Scientist: The target is a bacterial DUF1330 domain-containing protein, and the binder is a nanobody.

Target sequence: MLFLYIENVNNLNMKKGYWNGQVFEIKNEEKWNNYLSKYTEIAKKHLENNTGNFVPIFAGQPMGKIQGANLMFAALVEFNSLQEALDCFKGEEYQSAFAELGENPEEAVIRNLSIFEGG

Starting nanobody sequence: QVQLQESGGGLVQAGGSLRLSCAASGSISFILSMGWYRQAPGKQRELVAAINFIGYKNYANSVKGRFTISRDNAANTVYLQMNSLKPEDTAVYYCNVFLRLPGRRAEDYWGQGTQVTVSS

The two are predicted to dock like this:
């Protein structure tokens, strides 16, 4: 009787997607709050329905600075895959939220927003 | 599995201040939102203030400018600073936490409530 199962090897191919946000300065609080309000509605929908997208891994303020620029806030948010992370970014709901930052987002907030594949 | 420890209520004269706190404990995977609702006799429970994991704060119109919500993530604790209190703020205040336990979808948890009474 053979106990070798290919199933266990295949589980190593499930890579997640991630959004990493780092906020350094809020220059326009009204625009930033409008963005956050729409972001919150999207995230809540996914979290209430357990979709696997918009799952926060960490979020918060640093306890202190070790090196580099002054970071106000950072978050790491998990998605089912790199493709779903990209699709959520490009989607109408998120782009509507993103538009709240105005034509020049850097006039509202100084931040990095980057998308990664984990693994 | 989740325990909410509320404190800070009581009796205060109009114009005074109170500070509510609510600490969440248990096998929590992640706290997504924390805050308070209140219920006066004969009224429906209403949102007072909440703060979520990305720092978005939501206040009822009746408390804006008077109440301030904040969160200590290391202690899983939310605070409500209640200034310029009015008799209309008299109610039972319920801590609400929207959180995820390991392997479960996110759900709301409620405290037992703490009485706030504002006298003339």
């Amino acid at each position: 009787m053979l106990f070798l199962y290919i199933e266990n090897v295949n589980n190593l191919n499930m890579k997640k997607g991630y959004w990493n946000g780092q906020v350094f300065e809020i220059k326009n609080e009204e625009k930033w709050n409008n963005y956050l309000s729409k972001y919150t509605e999207i995230a809540k929908k996914h979290l209430e329905n357990n979709t696997g997208n918009f799952v926060p891994i960490f979020a918060g303020q640093p306890m202190g600075k070790i090196q580099g620029a002054n970071l106000m806030f950072a978050a790491l948010v998990e998605f089912n895959s790199l493709q779903e992370a990209l699709d959520c970014f490009k989607g109408e709901e998120y782009q509507s939220a993103f538009a709240e930052l105005g034509e020049n987002p850097e006039e509202a907030v100084i931040r990095n927003l980057s998308i990664f594949e984990g693994g | 599995q989740v325990q909410l420890q509320e404190s800070g209520g009581g009796l205060v004269q109009a114009g005074g201040s109170l500070r509510l706190s609510c600490a969440a404990s248990g096998s929590i995977s992640f706290i997504l939102s924390m805050g308070w609702y209140r219920q006066a006799p004969g009224k429906q429970r209403e949102l007072v203030a909440a703060i979520n994991f990305i720092g978005y704060k939501n206040y009822a119109n009746s408390v804006k400018g008077r109440f301030t919500i904040s969160r200590d993530n290391a202690a899983n604790t939310v605070y409500l600073q209640m200034n310029s209190l009015k008799p209309e703020d008299t109610a039972v205040y319920y801590c609400n936490v929207f959180l995820r336990l390991p392997g479960r979808r996110a759900e709301d948890y409620w405290g037992q409530g703490t009485q706030v009474t504002v006298s003339s």

Where do they meet?

Colleague: Along a target helix and its neighbouring strands. Residues are numbered sequentially along each chain, not by an antibody scheme. Every structure and effect here is a computed prediction, plausible but unconfirmed by measurement.

Scientist: The first trial is Asn52Asp in CDR2, where the asparagine hydrogen-bonds to target Thr40. Is it predicted to improve on the start, our baseline?

Colleague: No, it is a large step backward, with no reliable binding pose. Aspartate adds a charge and cannot donate a hydrogen bond, so a neutral amide probably suits that threonine better.

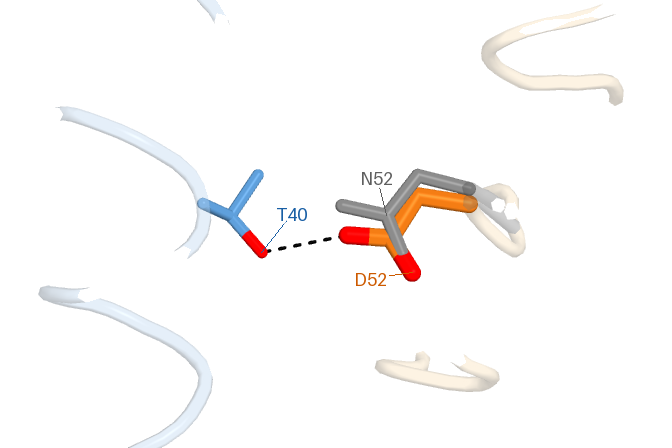
Asn52Asp beside target Thr40, with the old side chain gray, the new one orange and target residues blue. Only one of the repeated predictions is pictured each time, with dashes for its possible hydrogen bonds; some don't hold up in repeat predictions, and the text doesn't count them.

Scientist: In Phe53Tyr + Tyr56Thr, the phenylalanine rests on target Ala43 and Pro56. Binder Tyr56 lies along target Leu36, Ser37 and Thr40, hydrogen-bonding to the serine. How would you classify the predicted effect?

Colleague: Strongly affinity-reducing, and the nanobody's placement becomes uncertain. Threonine may be too short to cover the helix, though neither mutation is isolated.

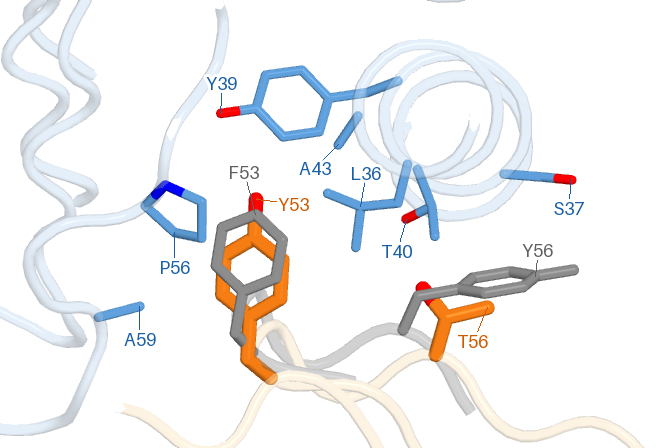
Phe53Tyr + Tyr56Thr with target Leu36, Ser37, Thr40, Ala43 and Pro56.

Scientist: Phe53Val + Tyr56Asp replaces the same two rings. Is that a predicted upgrade or downgrade?

Colleague: A steep downgrade, without a convincing pose. The pair probably removes too much nonpolar surface, while bringing a charge near target Leu36.

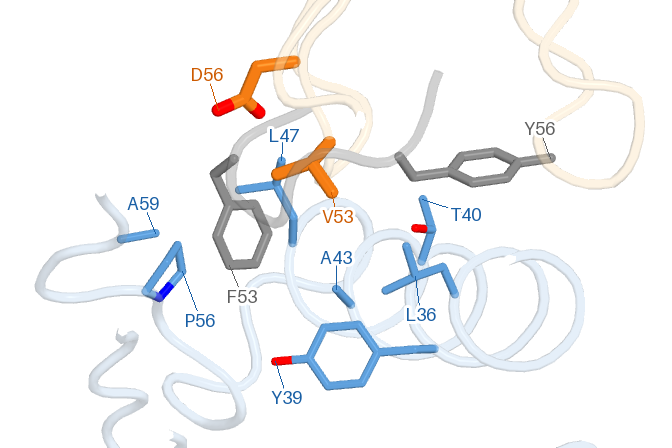
Phe53Val + Tyr56Asp with target Leu36, Thr40, Ala43 and Pro56.

Scientist: Ile54Asn + Tyr56Phe changes an isoleucine touching target Leu36 and Tyr39, and the tyrosine bonded to target Ser37. Does predicted affinity stay intact?

Colleague: No, it drops sharply, and no dependable complex emerges. Putting a polar amide on a hydrophobic patch could be costly, as could removing the hydroxyl.

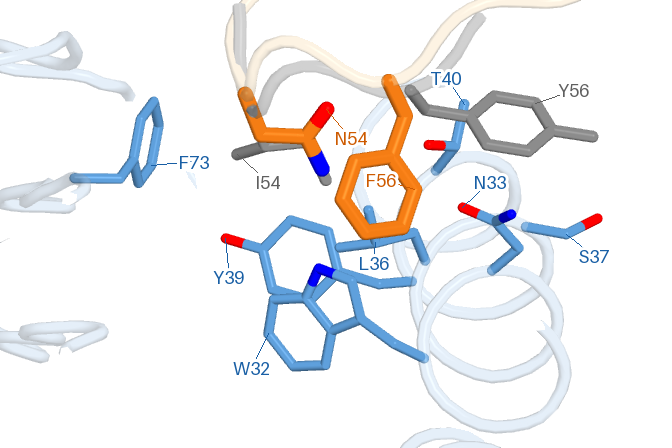
Ile54Asn + Tyr56Phe laid onto the earlier pose, near target Leu36, Ser37 and Tyr39.

Scientist: Next is Leu32Gly + Arg100Tyr. The CDR1 leucine contacts target Leu47 and Pro56, while the CDR3 arginine grazes those and target Val55. Is an improvement expected?

Colleague: No, a big step backward, with the pose unresolved. Glycine leaves no side chain for packing, which may contribute, but the tyrosine could also be responsible.

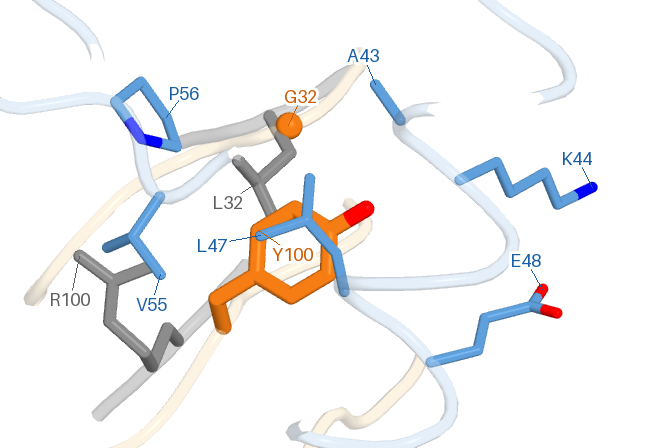
Leu32Gly + Arg100Tyr laid onto the earlier pose, near target Leu47, Val55 and Pro56.

Scientist: Gly103Asn changes a CDR3 glycine with no lasting target contact. Is it computed to be affinity-enhancing, affinity-reducing or neutral?

Colleague: Strongly affinity-enhancing, and it becomes the baseline. The asparagine only brushes target Asn50. Elsewhere, binder Phe53 gains target Tyr39, and binder Tyr56 and Lys57 reach target Asn33, the lysine through a backbone hydrogen bond. Binder Leu32 loosens its packing, and binder Phe98 leaves target Glu48. The asparagine's own contact doesn't explain the gain; replacing a flexible glycine may change how the loop sits.

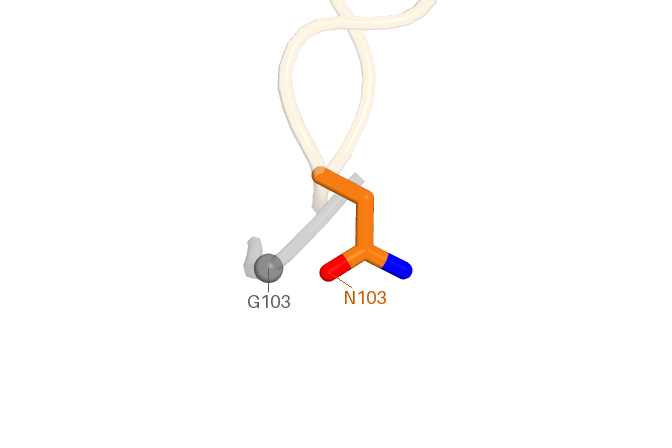
Gly103Asn, with no target residue close enough to be drawn.

Scientist: On that baseline comes Phe53Tyr + Ala106Gly. The phenylalanine touches target Tyr39, Ala43 and Pro56, and the alanine touches target Leu47. Upgrade or downgrade?

Colleague: A predicted downgrade. The tyrosine sits on target Pro56 and Ala59, and the glycine hardly reaches target Leu47. Binder Leu32 regains that leucine, but the contacts with target Asn33 go. Reduced contact with the helix may be the cost.

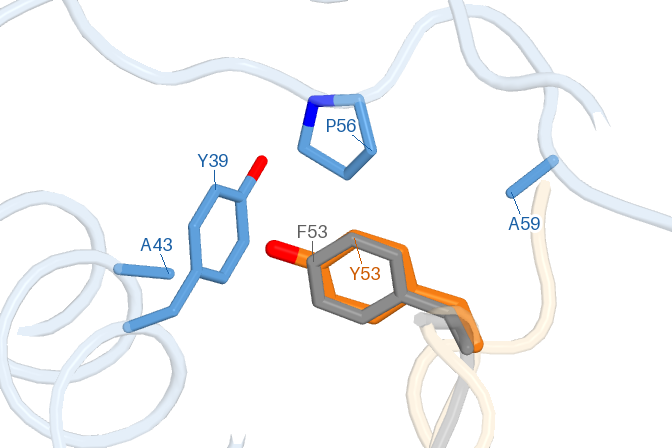
Phe53Tyr with target Tyr39, Ala43, Pro56 and Ala59.

Scientist: Binder Arg100 now hydrogen-bonds to the backbone of target Pro56. Does Arg100Lys preserve the modelled affinity?

Colleague: No, it falls a long way. Lysine holds no stable contact, and the packing largely reverts to the starting pattern. Charge alone seems insufficient: arginine's longer reach and its several hydrogen-bond donors probably matter.

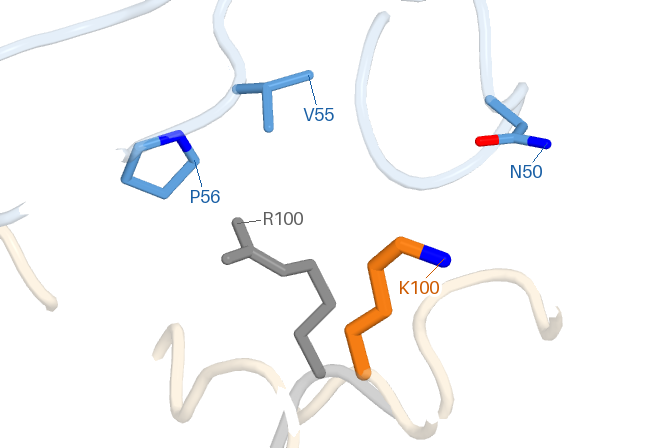
Arg100Lys with target Asn50, Val55 and Pro56.

Scientist: Consider Leu32Trp + Phe53Tyr + Phe98Leu. Binder Leu32 skims target Leu47 and Pro56, binder Phe53 contacts target Tyr39, Ala43 and Pro56, and binder Phe98 rests on target Leu47. Is this predicted to beat the baseline?

Colleague: Yes, it is an improvement, and all three carry forward. The tryptophan spreads over target Ala43, Lys44 and Leu47, the tyrosine meets target Pro56 and Ala59, and the new leucine grazes target Leu47. Binder Arg100 adds packing against target Leu47 and Val55, while binder Lys57 loses its hydrogen bond. A broad indole ring covering the helix is a plausible benefit, though this trial cannot assign credit.

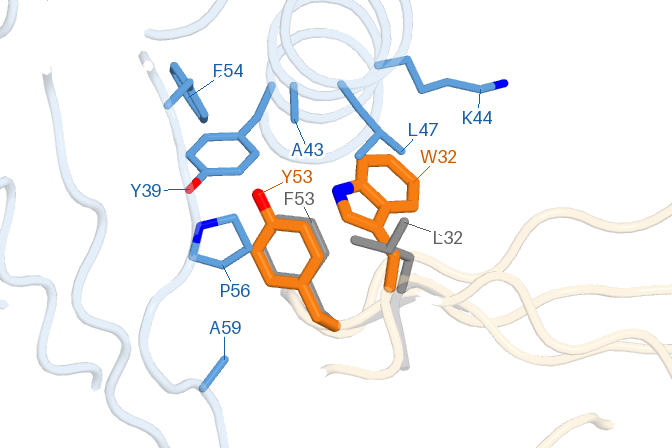
Leu32Trp + Phe53Tyr with target Ala43, Lys44, Leu47, Pro56 and Ala59.

Scientist: Tyr53Leu replaces the ring lying on target Pro56 and Ala59. How does the prediction classify it?

Colleague: As strongly affinity-reducing. Leucine keeps both partners, but other contacts rearrange: binder Phe30, for instance, trades target Phe58 for Leu47, and binder Trp32 trades target Lys44 for Thr40. A flat ring may help seat the surrounding residues.

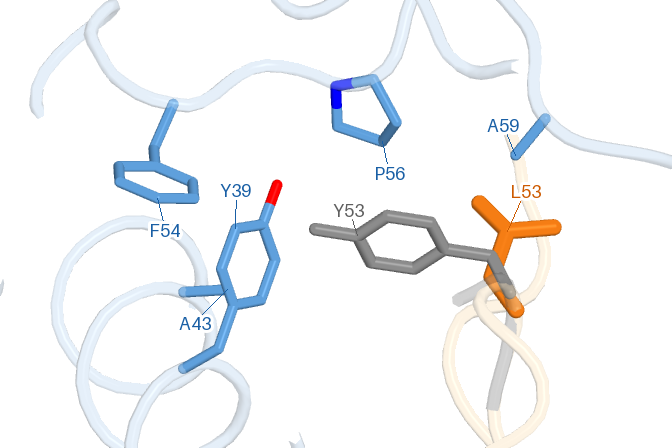
Tyr53Leu with target Tyr39, Pro56 and Ala59.

Scientist: Tyr56Met replaces the tyrosine covering target Leu36, Ser37 and Thr40. For predicted binding, upgrade or downgrade?

Colleague: A major downgrade. Methionine retains packing with target Leu36 and Ser37, but the hydrogen bond to the serine disappears, as does binder Asn52's to target Thr40. Added packing elsewhere apparently cannot replace these polar contacts.

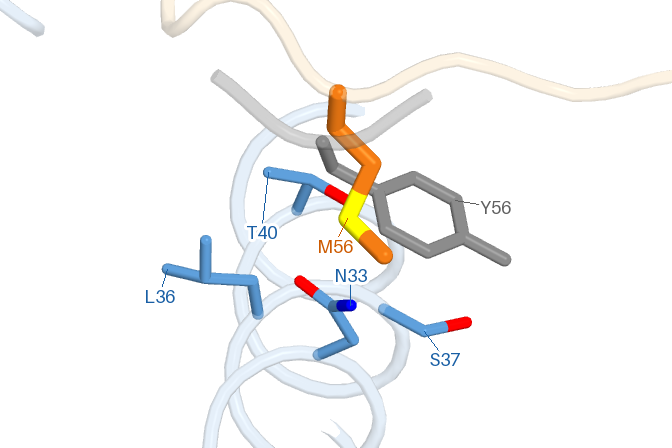
Tyr56Met with target Asn33, Leu36, Ser37 and Thr40.

Scientist: In Trp32Leu + Tyr53Phe + Ile54Phe, the tryptophan covers target Ala43, Lys44 and Leu47, the tyrosine target Pro56 and Ala59, and the isoleucine target Leu36, Tyr39 and Phe73. Does affinity hold?

Colleague: No, predicted affinity plunges, and there is no trustworthy pose. Binder Leu32 and Phe53 coexist in earlier baselines, so crowding at position 54 is a suspect, alongside the loss of tryptophan.

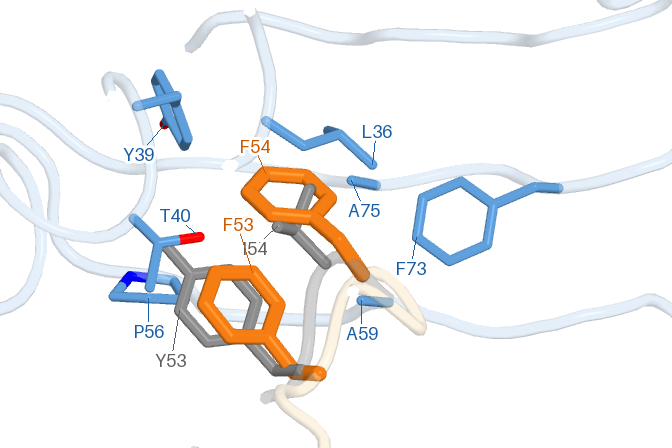
Tyr53Phe + Ile54Phe with target Leu36, Tyr39, Pro56, Ala59 and Phe73.

Scientist: Tyr53Trp + Ala106Gly changes the tyrosine on target Pro56 and Ala59, and the alanine on target Leu47. Is it a predicted improvement?

Colleague: Yes, and it is the new baseline. Tryptophan reaches target Tyr39, Phe54, Pro56 and Val77. The glycine only skims target Leu47, which binder Leu98 now packs against. The larger ring probably bridges helix and strands more fully, although the glycine's share is unknown.

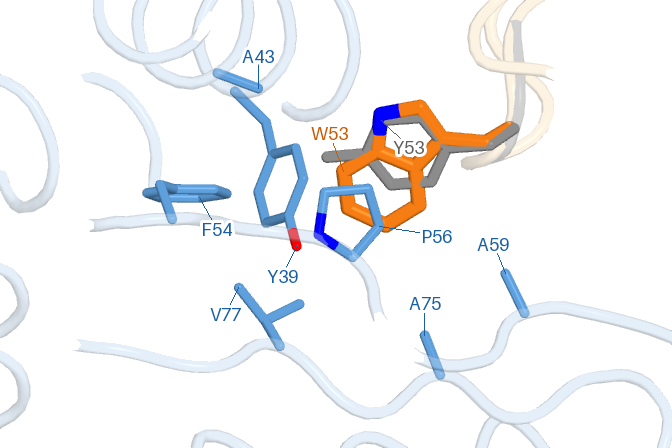
Tyr53Trp with target Tyr39, Phe54, Pro56 and Val77.

Scientist: Take Phe30Pro + Asn52His + Gly106Arg. The phenylalanine sits on target Pro56 and Phe58, the asparagine bonds to target Thr40, and the glycine brushes target Leu47. Which class is predicted?

Colleague: Affinity-reducing, by a wide margin. Proline loses contact, histidine touches the threonine without a hydrogen bond, and binder Tyr56 loses its bond to target Ser37. Arginine meets target Leu47 and forms a salt bridge with target Glu48, but lies near the like charge of target Lys44. The losses seem to outweigh the new contacts.

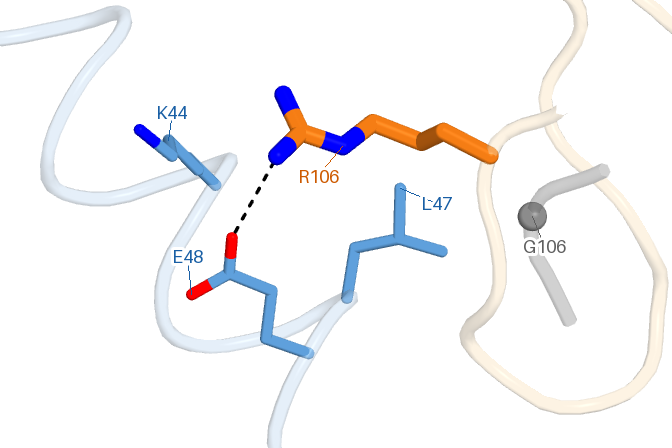
Gly106Arg with target Lys44, Leu47 and Glu48.

Scientist: What about Arg100Pro + Arg104Glu? Binder Arg100 touches target Leu47 and Val55 and bonds to the target's Pro56 backbone. Binder Arg104 touches target Val55 and forms a salt bridge with target Glu78. Upgrade or downgrade?

Colleague: A severe predicted downgrade. Neither replacement keeps a steady contact, the nanobody shifts, and binder Trp53 loses target Phe54 and Val77. Proline cannot donate the hydrogen bond, and glutamate probably repels target Glu78.

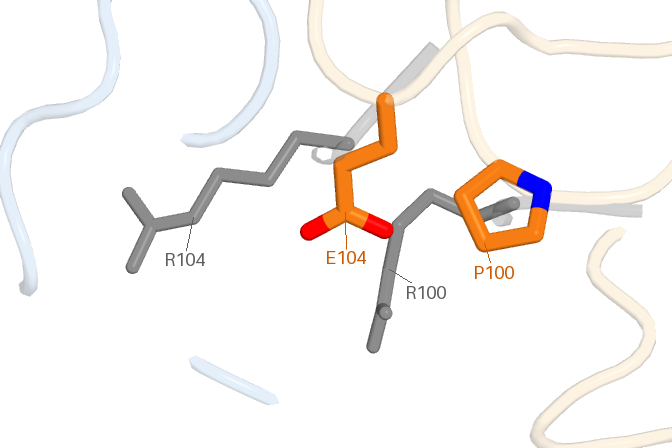
Arg100Pro + Arg104Glu, with the old binder laid onto the new pose and no target residue near enough to draw.

Scientist: Trp32Leu alone replaces the ring over target Ala43, Lys44 and Leu47. Is computed affinity left intact?

Colleague: No, it drops heavily. Leucine reaches only target Leu47, and binder Leu98 loses its packing there. This isolates the tryptophan's value, which likely comes from its breadth across the helix.

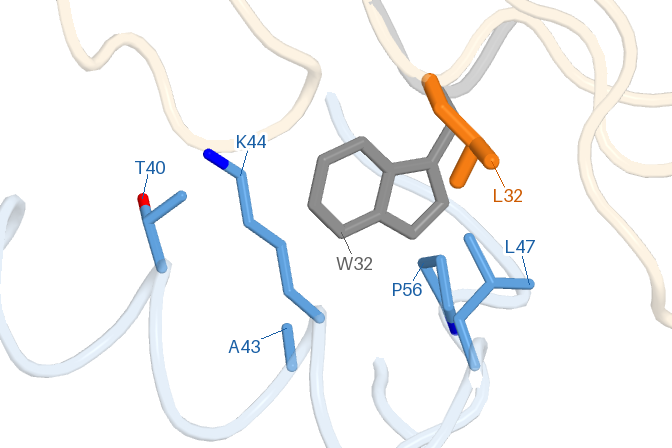
Trp32Leu with target Ala43, Lys44 and Leu47.

Scientist: Trp32Leu + Tyr56Phe + Leu98Phe changes that same tryptophan, the tyrosine along target Asn33, Leu36, Ser37 and Thr40, and the leucine on target Leu47. Is it expected to improve on the baseline?

Colleague: No, it is a long step backward. Binder Phe56 keeps the packing but lacks the hydrogen bond, binder Leu32 makes only glancing contact, and binder Phe98 finds no steady partner. Binder Trp53 also slips off target Phe54 and Val77. Losing binder Trp32 could suffice, so the hydroxyl's worth remains unclear.

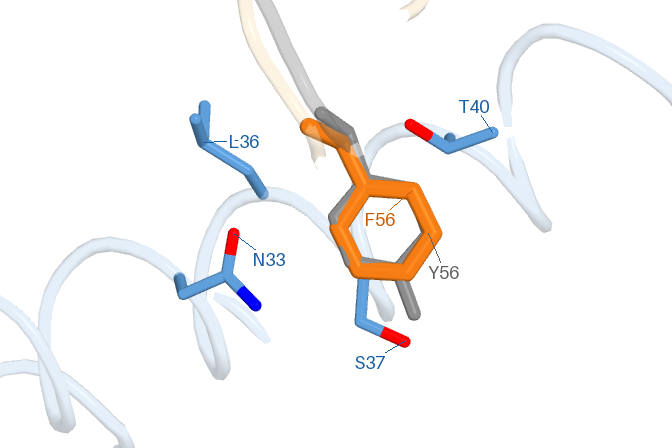
Tyr56Phe with target Asn33, Leu36, Ser37 and Thr40.

Scientist: Tyr56Arg + Arg104Val replaces that tyrosine on the helix and the arginine contacting target Val55 and Glu78. How would you classify it?

Colleague: Strongly affinity-reducing in the prediction. The new arginine touches just target Leu36 and Ser37, and the valine has no lasting contact. Giving up both a hydrogen bond and a salt bridge is the likely cost.

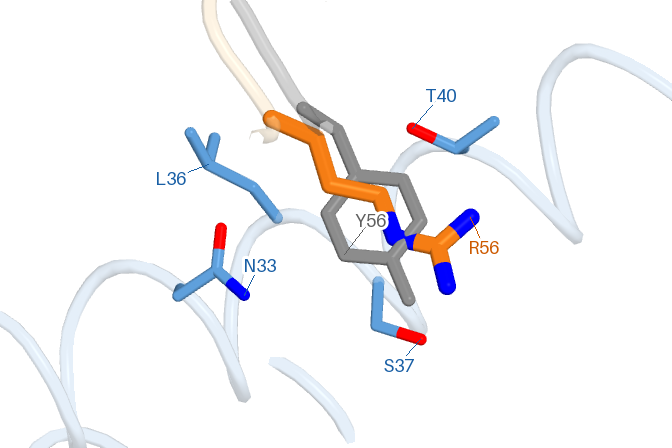
Tyr56Arg with target Asn33, Leu36, Ser37 and Thr40.

Scientist: Trp32Leu + Trp53Phe changes one ring on target Ala43, Lys44 and Leu47, and another on target Tyr39, Phe54, Pro56 and Val77. Is that a modelled upgrade or downgrade?

Colleague: A downgrade. Leucine contacts target Leu47 and Pro56, and phenylalanine target Tyr39, Ala43, Pro56 and Ala59. Binder Leu98 and Arg100 both lose target Leu47. Smaller side chains probably fill the site less well, though the contacts don't clearly explain why the loss is milder than with Trp32Leu alone.

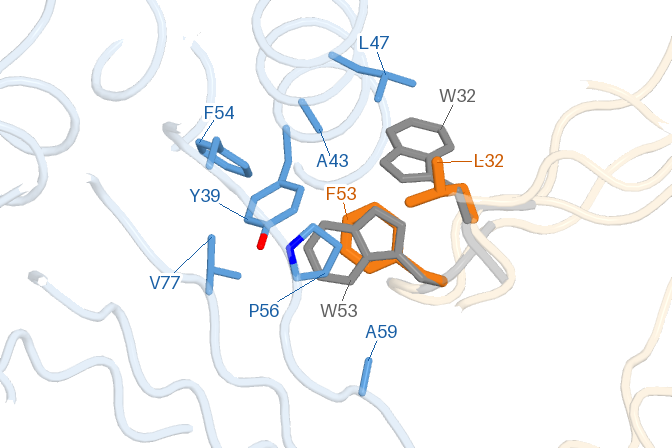
Trp32Leu + Trp53Phe with target Tyr39, Leu47, Phe54, Pro56 and Val77.

Scientist: Which design is best overall?

Colleague: The one carrying Leu32Trp + Phe53Trp + Phe98Leu + Gly103Asn + Ala106Gly. It is predicted to bind far better than the start, with a confidently modelled interface.

Final sequence: QVQLQESGGGLVQAGGSLRLSCAASGSISFIWSMGWYRQAPGKQRELVAAINWIGYKNYANSVKGRFTISRDNAANTVYLQMNSLKPEDTAVYYCNVLLRLPNRRGEDYWGQGTQVTVSS

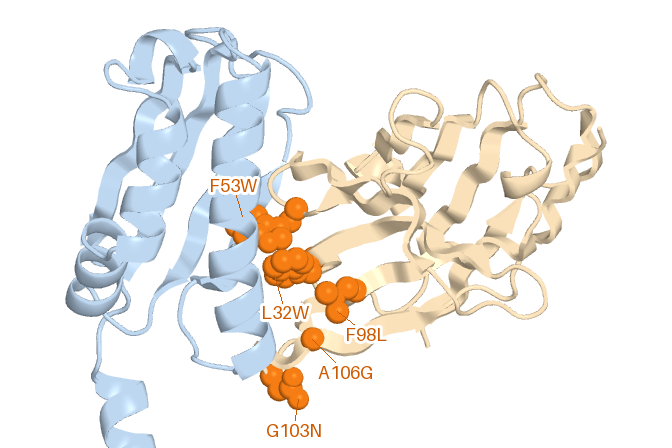
The whole final complex, with the target pale blue, the binder pale orange and side chains that differ from the start as orange spheres.

Scientist: So what does this target want from a binder?

Colleague: The predictions favor broad aromatic side chains at binder positions 32 and 53: one tryptophan across target Ala43, Lys44 and Leu47, and another reaching target Tyr39, Phe54, Pro56 and Val77. Binder Phe30, Ile54 and Leu98 extend that hydrophobic surface.

They also favor specific polar partners around it: binder Asn52 for target Thr40, binder Tyr56 for target Ser37, binder Arg100 for the target's Pro56 backbone, and binder Arg104 for target Glu78, though that arginine is never changed alone. Asparagine is preferred to glycine at binder position 103, apparently for an indirect reason.

They argue against shrinking the tryptophans, putting acidic residues at these polar positions, or giving up their hydrogen bonds, even through swaps as mild as arginine to lysine.